# Tuning a nanobody against an Arm DNA-binding domain

The target is an Arm DNA-binding domain-containing protein from Tenacibaculum maritimum: MQGKIFLNTREGQQLKNGAYPLICELTGNGKQKSFSLKMKFLDEEWNYEKQEPKKDKAKILIVRRKKSLLDNLLIKSIDDPKITDHSHLL

The starting binder is a 124-residue nanobody: QVQLVESVGGLVQPGDSLRLSCAASGPTFYRYVLAWFRQVPGKEREFVSHIEYDGSANYADSVEGRFTISRDSAKRTVYLQMNTLAPEDTAAYYCAARHYHGFGSRQEEEYESWGQGTLVTVSS

Structure prediction before any mutation:
């Protein structure tokens, strides 16, 4: 299973206030799952190179924690491909 | 959208090094992941290298250990350092752009924008 956390700038995903939602995408066994991480950022607030906020240290730490939790989920999925519980990311 | 311009290639000797650059421009250039492909005349275009948004790099087996991809985000530029060049490296080299939402694809169909290509010739 592979997973990725990123700011969803796909066409049509911009919210009314101009921000974009932070999402996680998981892929494996021909299936793809996508879900919101309940955060949003304006284009100018986001560091696309690092896929994290530019300046807000509290939000940077939150996003990094979510990335660490995703990494743990991916590691566990190596041992048991049926593990898909992503509740800790929410 | 993104526009891509490769540096001028060259004619070199076996064992030489050459560095290619690709400059990206456009209002949303930062939303794209850049890659290098190459094409020998009469053959299909093949993957050479890409660099993901987190800085991780991937290489085709034929160039791993000899080629290095890197980027300078301030200059909006991606580089391909080609060391220990051999005649089989002779090809047109293309810079390509894929939206960062994808998972590290080596398939040219995933790339939305392409440079014009630059010729690298390694004498035999």
């Amino acid at each position: 299973m592979q997973g990725k956390i990123f700011l969803n700038t796909r066409e049509g995903q911009q919210l009314k206030n101009g921000a974009y939602p932070l999402i996680c995408e998981l892929t494996g066994n021909g299936k793809q799952k996508s879900f919101s991480l309940k955060m949003k950022f304006l284009d100018e607030e986001w560091n696309y190179e690092k896929q994290e906020p530019k300046k807000d240290k509290a939000k940077i730490l939150i996003v990094r924690r979510k990335k660490s939790l995703l990494d743990n989920l991916l590691i566990k999925s190596i041992d048991d491909p049926k593990i898909t519980d992503h509740s800790h990311l929410l | 959208q993104v526009q891509l311009v490769e540096s001028v290639g060259g004619l070199v000797q076996p064992g030489d090094s050459l560095r290619l650059s690709c400059a990206a421009s456009g209002p949303t250039f930062y939303r794209y992941v850049l890659a290098w492909f190459r094409q020998v005349p009469g053959k299909e275009r093949e993957f050479v290298s890409h660099i993901e948004y987190d800085g991780s790099a991937n290489y085709a087996d034929s160039v791993e250990g000899r080629f290095t991809i890197s980027r300078d985000s301030a200059k909006r530029t991606v580089y391909l350092q080609m060391n220990t060049l051999a005649p089989e490296d002779t090809a047109a080299y293309y810079c390509a752009a894929r939206h960062y939402h994808g998972f590290g694809s080596r398939q040219e169909e995933e790339y939305e924008s392409w440079g014009q290509g630059t010729l690298v010739t390694v004498s035999s």

On the target, the site spans strand residues including K4, F6, E25 and T27, the N8–R10 loop, helical D43, and a loop bearing Y48, E49 and Q51. Every structure and binding verdict here comes from computation rather than experiment.

Numbering is sequential along each chain, not by an antibody scheme. Each step mutates the template, the best binder so far, and is compared with it.

## Step 1: R31S and G102A

Binder R31, in CDR1, forms a salt bridge with target D43 and rests against T9 and Y48. In CDR3, the backbone of G102 hydrogen-bonds to target K4. Would swapping in R31S and G102A be an upgrade?

No, a predicted downgrade, with no reliable pose. Serine cannot replace the salt bridge, and alanine may restrict the loop, but their effects cannot be separated.

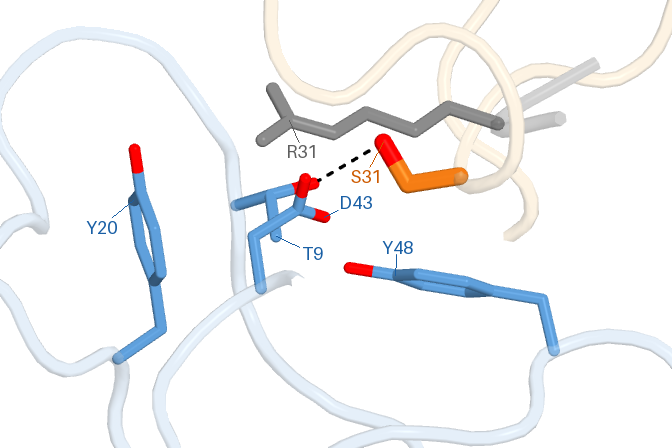
R31S near target T9, Y20, D43 and Y48, with the old side chain gray, the new one orange and target residues blue. Only one of the repeated predictions is pictured each time, with dashes for its possible hydrogen bonds; the description keeps to bonds found in a majority of the models.

## Step 2: R31V, Y100M and F103T

Besides R31, two CDR3 aromatics change. Y100 contacts target F6, Y48 and Q51 and hydrogen-bonds to K4, L7 and T9, while F103 lies across target Q2, G3, K4, E25 and T27. If only improved binders are worth making, does this one qualify?

It doesn't; predicted binding goes down. Its placement is uncertain, plausibly because a charge and two broad rings disappear together.

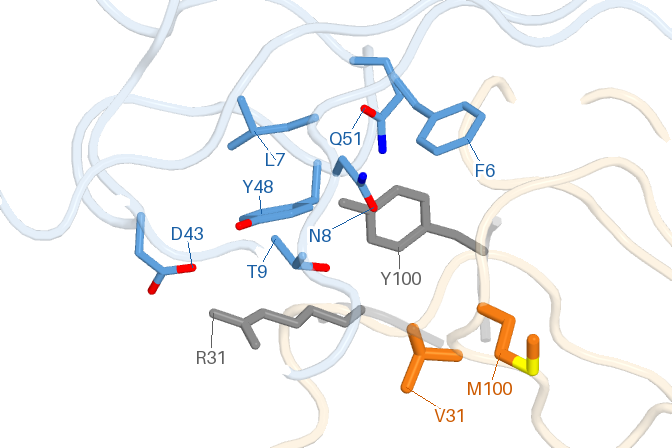
Y100M and R31V overlaid on the template's pose, near target F6, T9, D43 and Y48.

## Step 3: E110Q

Binder E110, in CDR3, has no steady contact with the target. Would E110Q be a gain or a loss?

A predicted gain, and this becomes the template. Q110 makes no steady contact either, so contacts do not explain it. Removing the charge might influence how the loop sits.

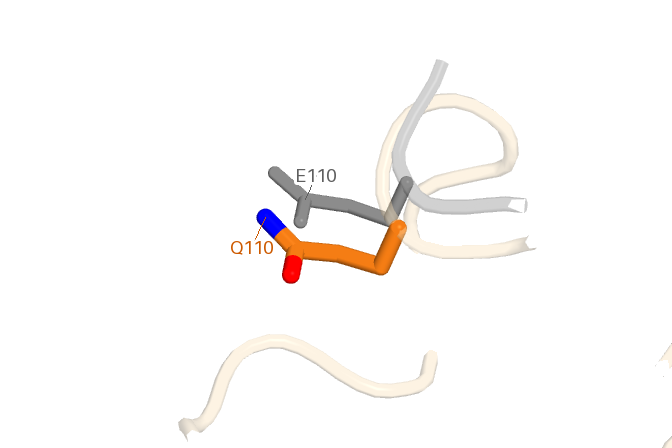
E110Q, with no target residue close enough to draw.

## Step 4: Y100F, H101M and F103V

Binder H101 sits against target F6, T9 and R10 and hydrogen-bonds to T9. Y100 also bonds to T9, and F103 covers the strands. Do these mutations give better affinity than the template has?

No, far poorer predicted affinity, without a dependable pose. Losing polar groups at 100 and 101 while shrinking 103 probably costs both hydrogen bonds and packing.

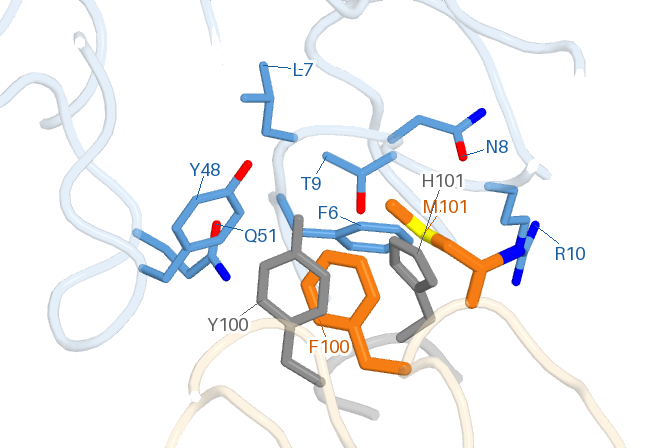
Y100F and H101M near target F6, T9, R10, Y48 and Q51.

## Step 5: E52A

Binder E52, in CDR2, makes no consistent target contact. Is E52A tolerated without loss of affinity?

No, predicted affinity falls sharply and the docking becomes uncertain. The template's contacts offer no explanation, though the acid might support nearby loops or complement target K4.

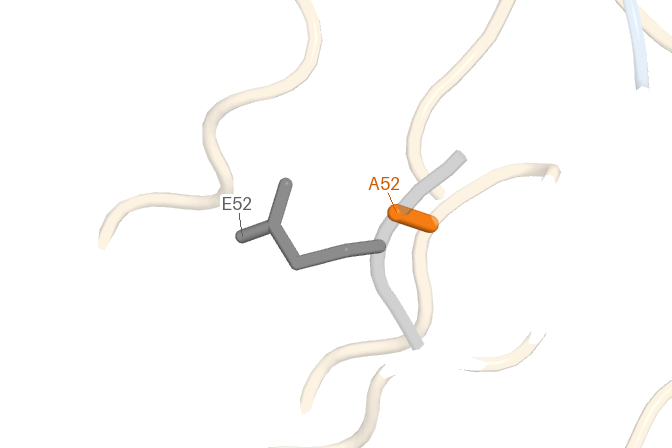
E52A overlaid on the template's pose, with no target residue close enough to draw.

## Step 6: H99D

Binder H99, in CDR3, only grazes target T9. How does H99D compare with the template?

It falls far short in predicted affinity, with no trustworthy pose. So light a contact hardly accounts for that; the new charge may unsettle the loop in this sequence.

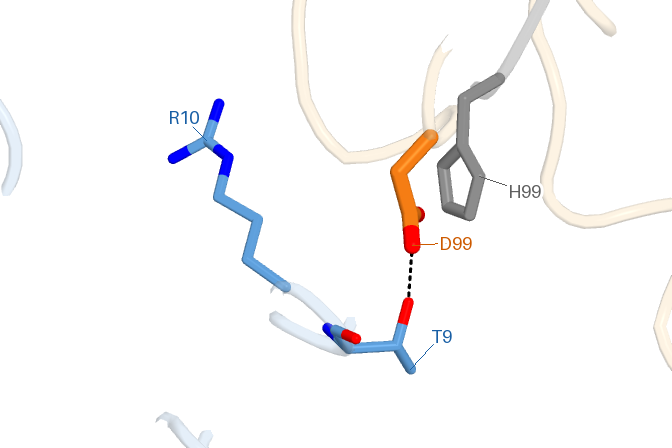
H99D near target T9 and R10.

## Step 7: G104S

Binder G104 follows F103 in CDR3 and has no lasting target contact. Suppose it became serine: would that be an upgrade?

No, a large predicted downgrade, leaving the pose unresolved. Glycine permits backbone angles that other residues resist, and the loop may need them here.

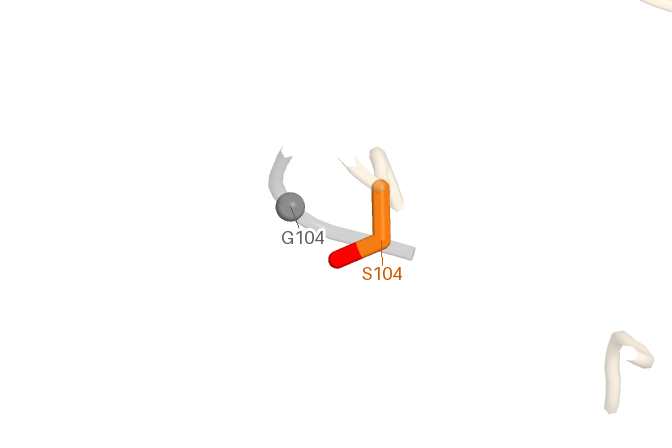
G104S, with no target residue close enough to draw.

## Step 8: R98A, F103P and E108P

In CDR3, R98 sits near the like charge of target K4, F103 covers the strands, and E108 has no steady partner. Does this trio make the cut as an improvement?

It doesn't; predicted binding drops steeply, and no clear pose emerges. Any relief from repulsion is probably outweighed by losing the ring and constraining the loop with prolines.

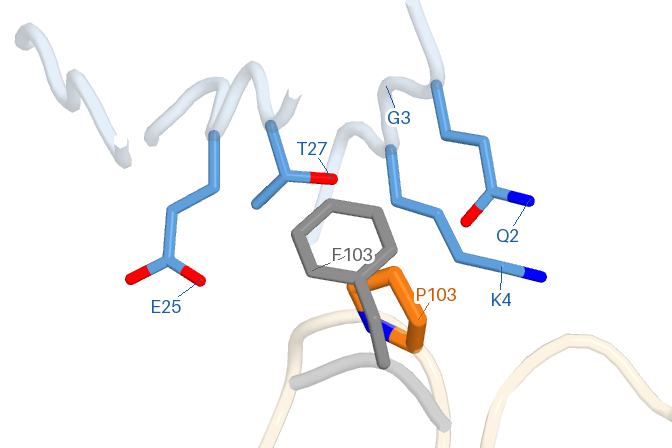
F103P near target Q2, G3, K4, E25 and T27.

## Step 9: Y100R and F103I

Binder Y100 lies against target Y48 and Q51, while F103 spans the patch around G3 and T27. Would arginine and isoleucine in their places be a gain or a loss?

A large predicted loss, with uncertain placement. Arginine brings positive charge near target K4, and branched isoleucine may cover the strands less well than a flat ring.

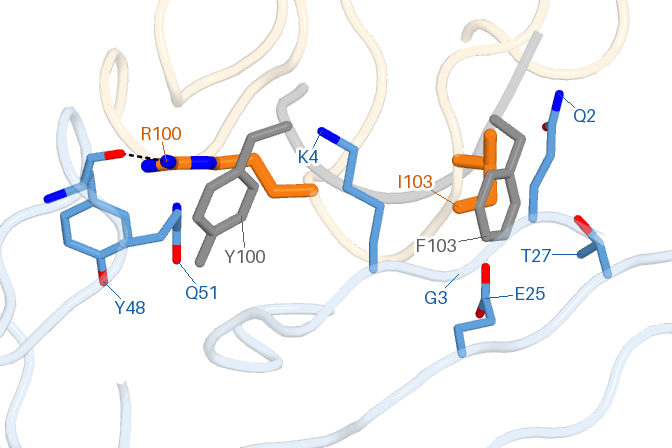
Y100R and F103I near target K4, E25, T27, Y48 and Q51.

## Step 10: Y30W, R31V and G102Y

In CDR1, Y30 and R31 both engage target D43 and Y48. The backbone of G102 bonds to target K4. Does this combination offer better affinity?

No, much poorer affinity is predicted, and the model cannot place the binder confidently. Both polar links to D43 are at risk, and tyrosine may crowd the space glycine occupied.

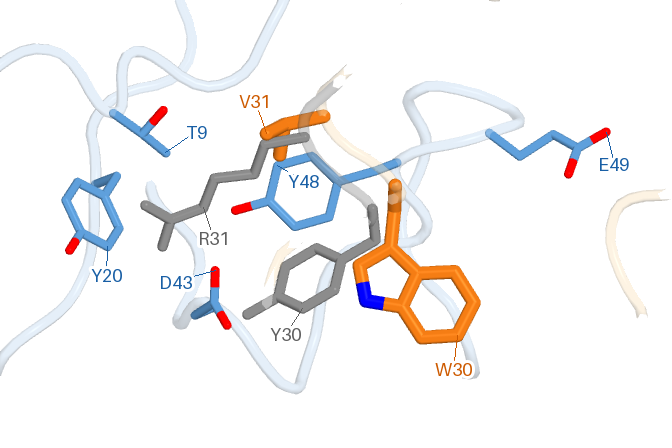
Y30W and R31V overlaid on the template's pose, near target T9, D43 and Y48.

## Step 11: Y53F and H99D

Binder Y53, in CDR2, leans on target K4 and Q51, while H99 brushes T9. Is changing both tolerated?

Yes, and predicted affinity even improves, so both mutations enter the template. F53 settles against target Y48 and E49. D99 contacts and hydrogen-bonds to target T9, and pairs backbone to backbone with R10.

CDR3 rearranges too. Y100 gives up its bonds to target K4 and L7 for contacts with R10 and E25, H101 takes up a backbone bond to K4, and R98 moves near target R10. Since H99D alone fared badly, Y53F may enable an arrangement that suits aspartate. Y53F is not tested alone.

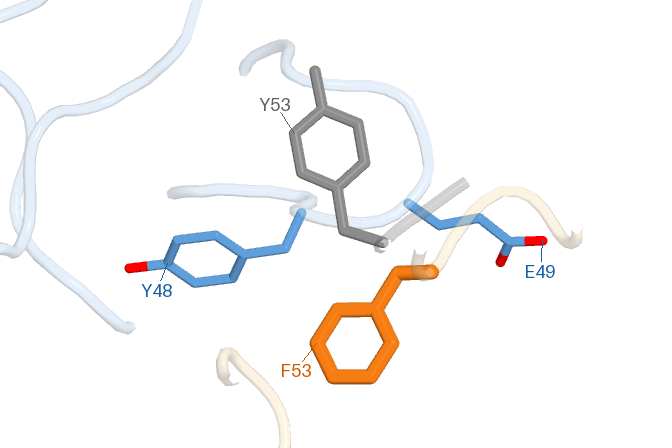
Y53F near target Y48 and E49, with the earlier binder overlaid on the variant's pose.

## Step 12: Y30N, D54P and Y100F

Binder Y30 hydrogen-bonds to target D43, and D54 in CDR2 skims E49. Y100 now contacts target F6 and R10 and hydrogen-bonds to E25. How does this variant compare?

It is predicted to fall well short, with no convincing pose. Phenylalanine lacks the hydroxyl for E25, asparagine shortens the reach toward D43, and proline may distort CDR2. Any could contribute.

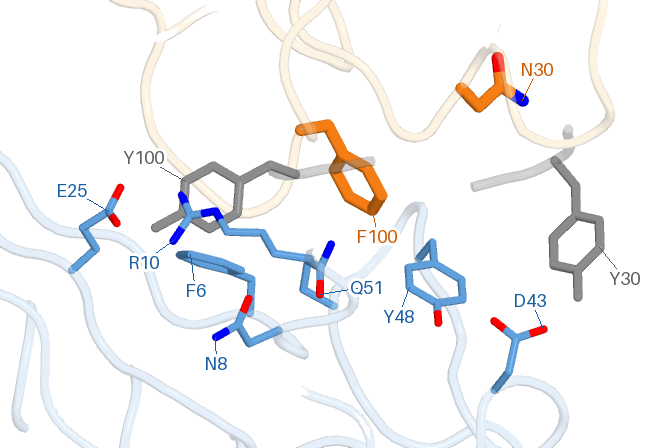
Y100F and Y30N near target F6, R10, E25, D43 and Y48.

## Step 13: F103R

Binder F103 still covers target Q2, G3, K4, E25 and T27, and its backbone now bonds to E25. Would arginine be an upgrade?

No, a severe predicted downgrade, and the pose is lost. Although E25 offers an opposite charge, this patch appears to prefer a flat, nonpolar ring.

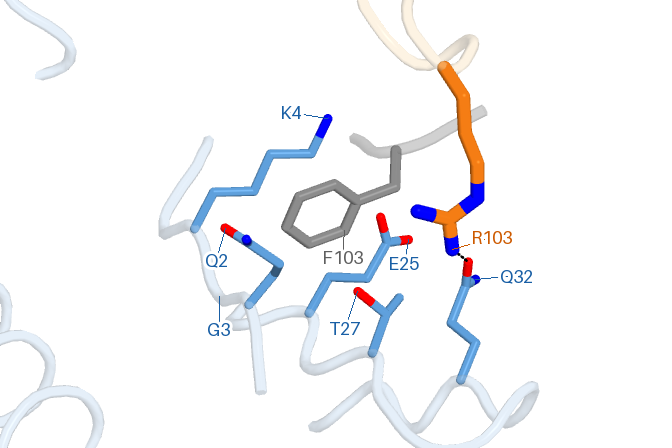
F103R near target Q2, G3, K4, E25, T27 and Q32.

## Step 14: R31W, Y100N and H101W

Binder R31 pairs with target D43, and Y100 bonds to E25. H101 contacts target F6 and Y48 and bonds to K4 and Q51. Does this set qualify as an improvement?

It doesn't; predicted binding goes down heavily, with no settled docking. The salt bridge is forfeited, asparagine may not reach E25, and the tryptophans may be too bulky.

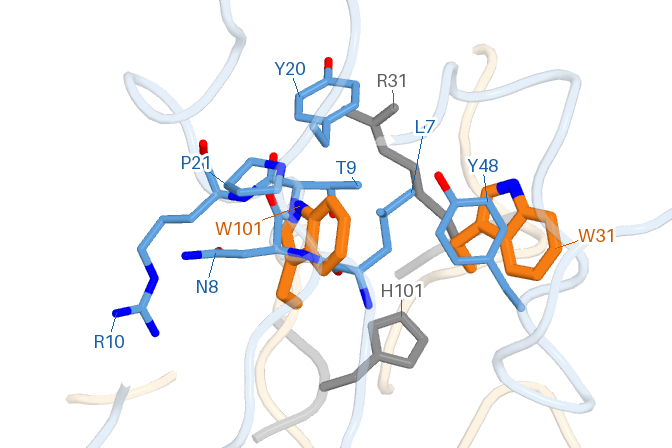
H101W and R31W overlaid on the template's pose, near target T9, R10, Y20 and Y48.

## Step 15: Y30S, F53I and Y100W

Binder Y30 and F53 both rest on target Y48, while Y100 sits among F6, R10 and E25. Would replacing all three be a gain or a loss?

A major predicted loss, with the pose in doubt. Serine probably cannot reach D43, and tryptophan may fit the tyrosine's space poorly. The share due to F53I is unknown.

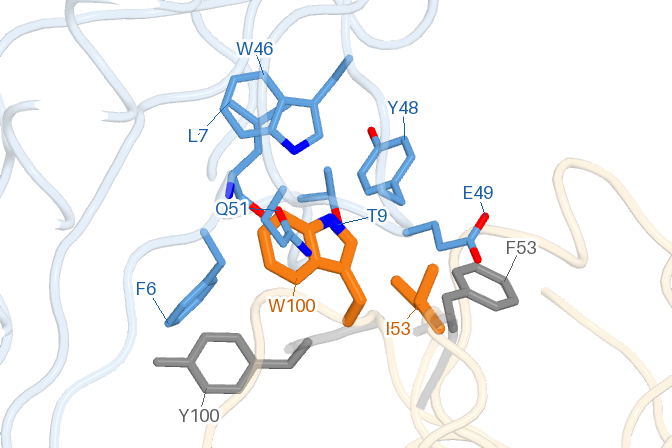
Y100W and F53I overlaid on the template's pose, near target F6, Y48, E49 and Q51.

## Step 16: V33S, F53S and H101Q

Binder V33, in CDR1, has no steady contact. F53 touches target Y48 and E49, and H101 touches K4, F6, Y48 and Q51. Do these mutations give better affinity?

Yes, better predicted affinity, and all three join the template. S53 stays against target Y48 and hydrogen-bonds to its backbone and to Q51. Q101 keeps the K4 backbone bond and F6 contact, while S33 remains without a steady partner. A small hydroxyl seems to suit this polar target loop, though no mutation is isolated.

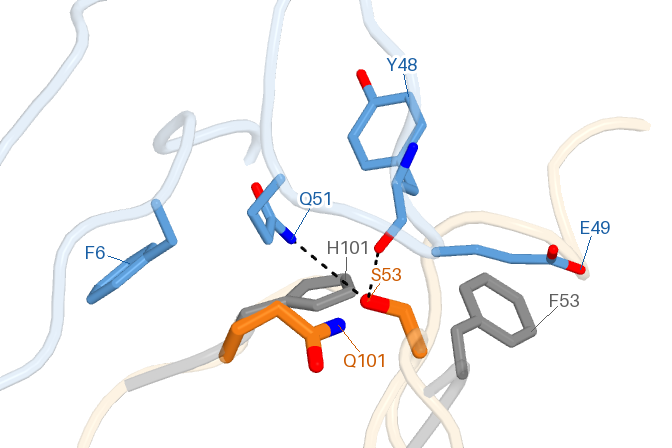
H101Q and F53S near target F6, Y48, E49 and Q51.

## Step 17: D54E, R98A and D99W

Binder D54 rests against target E49, R98 lies near target R10, and D99 bonds to T9 and R10. Are these replacements tolerated?

No, much predicted affinity is lost, along with a clear pose. Tryptophan may disrupt the close fit at T9, and a longer acid could press toward E49.

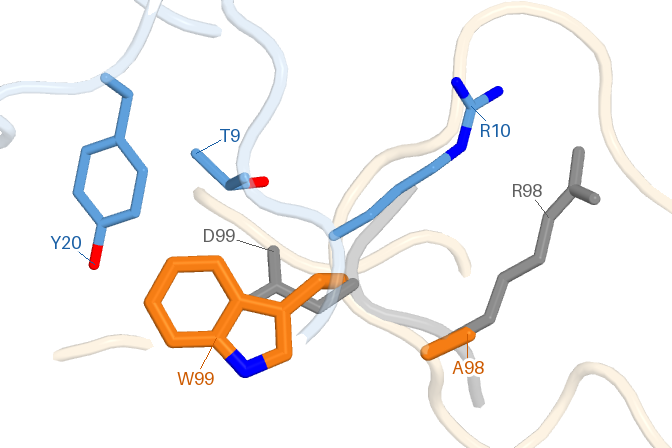
D99W and R98A near target T9, R10 and Y20.

## Step 18: Y30L, S53N and R98S

Binder Y30 bonds to target D43, S53 bonds to Y48 and Q51, and R98 faces target R10. How does this variant measure up?

It falls far short in predicted affinity. L30 loses D43 and scarcely reaches Y48, while N53 keeps Q51 but loses the Y48 backbone bond. S98 gains a hydrogen bond to R10, apparently too little to compensate.

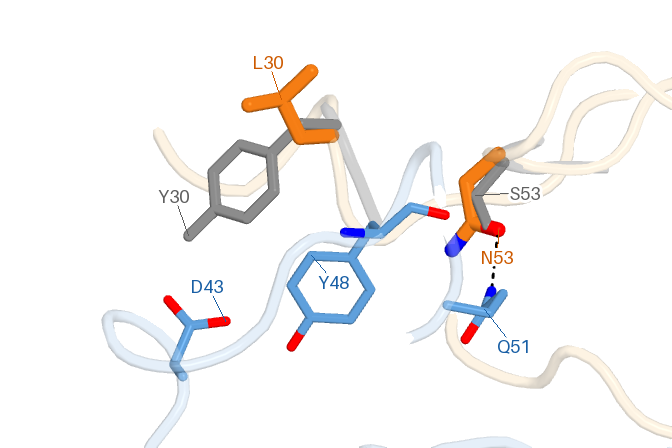
S53N and Y30L near target D43, Y48 and Q51.

## The resulting design

The best design comes from step 16 and carries V33S, Y53S, H99D, H101Q and E110Q: QVQLVESVGGLVQPGDSLRLSCAASGPTFYRYSLAWFRQVPGKEREFVSHIESDGSANYADSVEGRFTISRDSAKRTVYLQMNTLAPEDTAAYYCAARDYQGFGSRQEEQYESWGQGTLVTVSS

It is predicted to bind far better than the start, with moderate confidence in the interface. In this model, binder E52 forms a salt bridge with target K4, Q110 hydrogen-bonds to target R10, and E112 forms a salt bridge with R10.

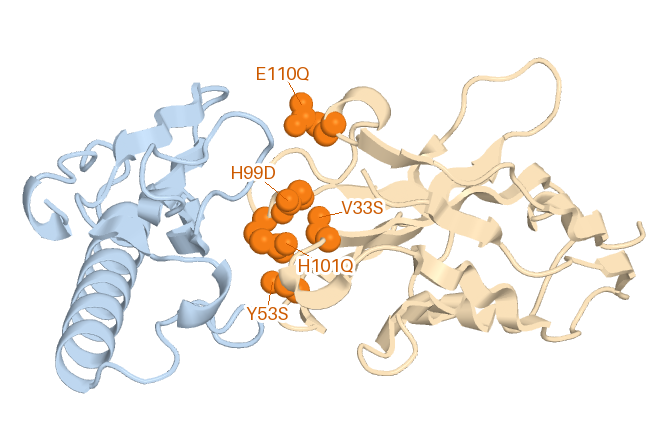
The final complex, with the target pale blue, the binder pale orange and side chains that differ from the start as orange spheres.

## What this target wants

The predictions favor a binder with tyrosine at 30 and arginine at 31 to hold target D43 and Y48, an acid at 52 facing K4, and a small hydroxyl at 53 beside Y48 and Q51.

In CDR3, they favor aspartate at 99 against target T9, provided position 53 has also changed, and tyrosine at 100 reaching E25. Glutamine at 101 and glycine at 102 offer backbone bonds to target K4, phenylalanine at 103 covers the strands, and glycine at 104 likely preserves the loop's shape. Glutamine is preferred to glutamate at 110.

The clearest mutations to avoid, each computed alone, are E52A, F103R, G104S, and H99D while Y53 remains. Evidence against added prolines, bulky tryptophans and replacing R98 is weaker, because those always come with other mutations.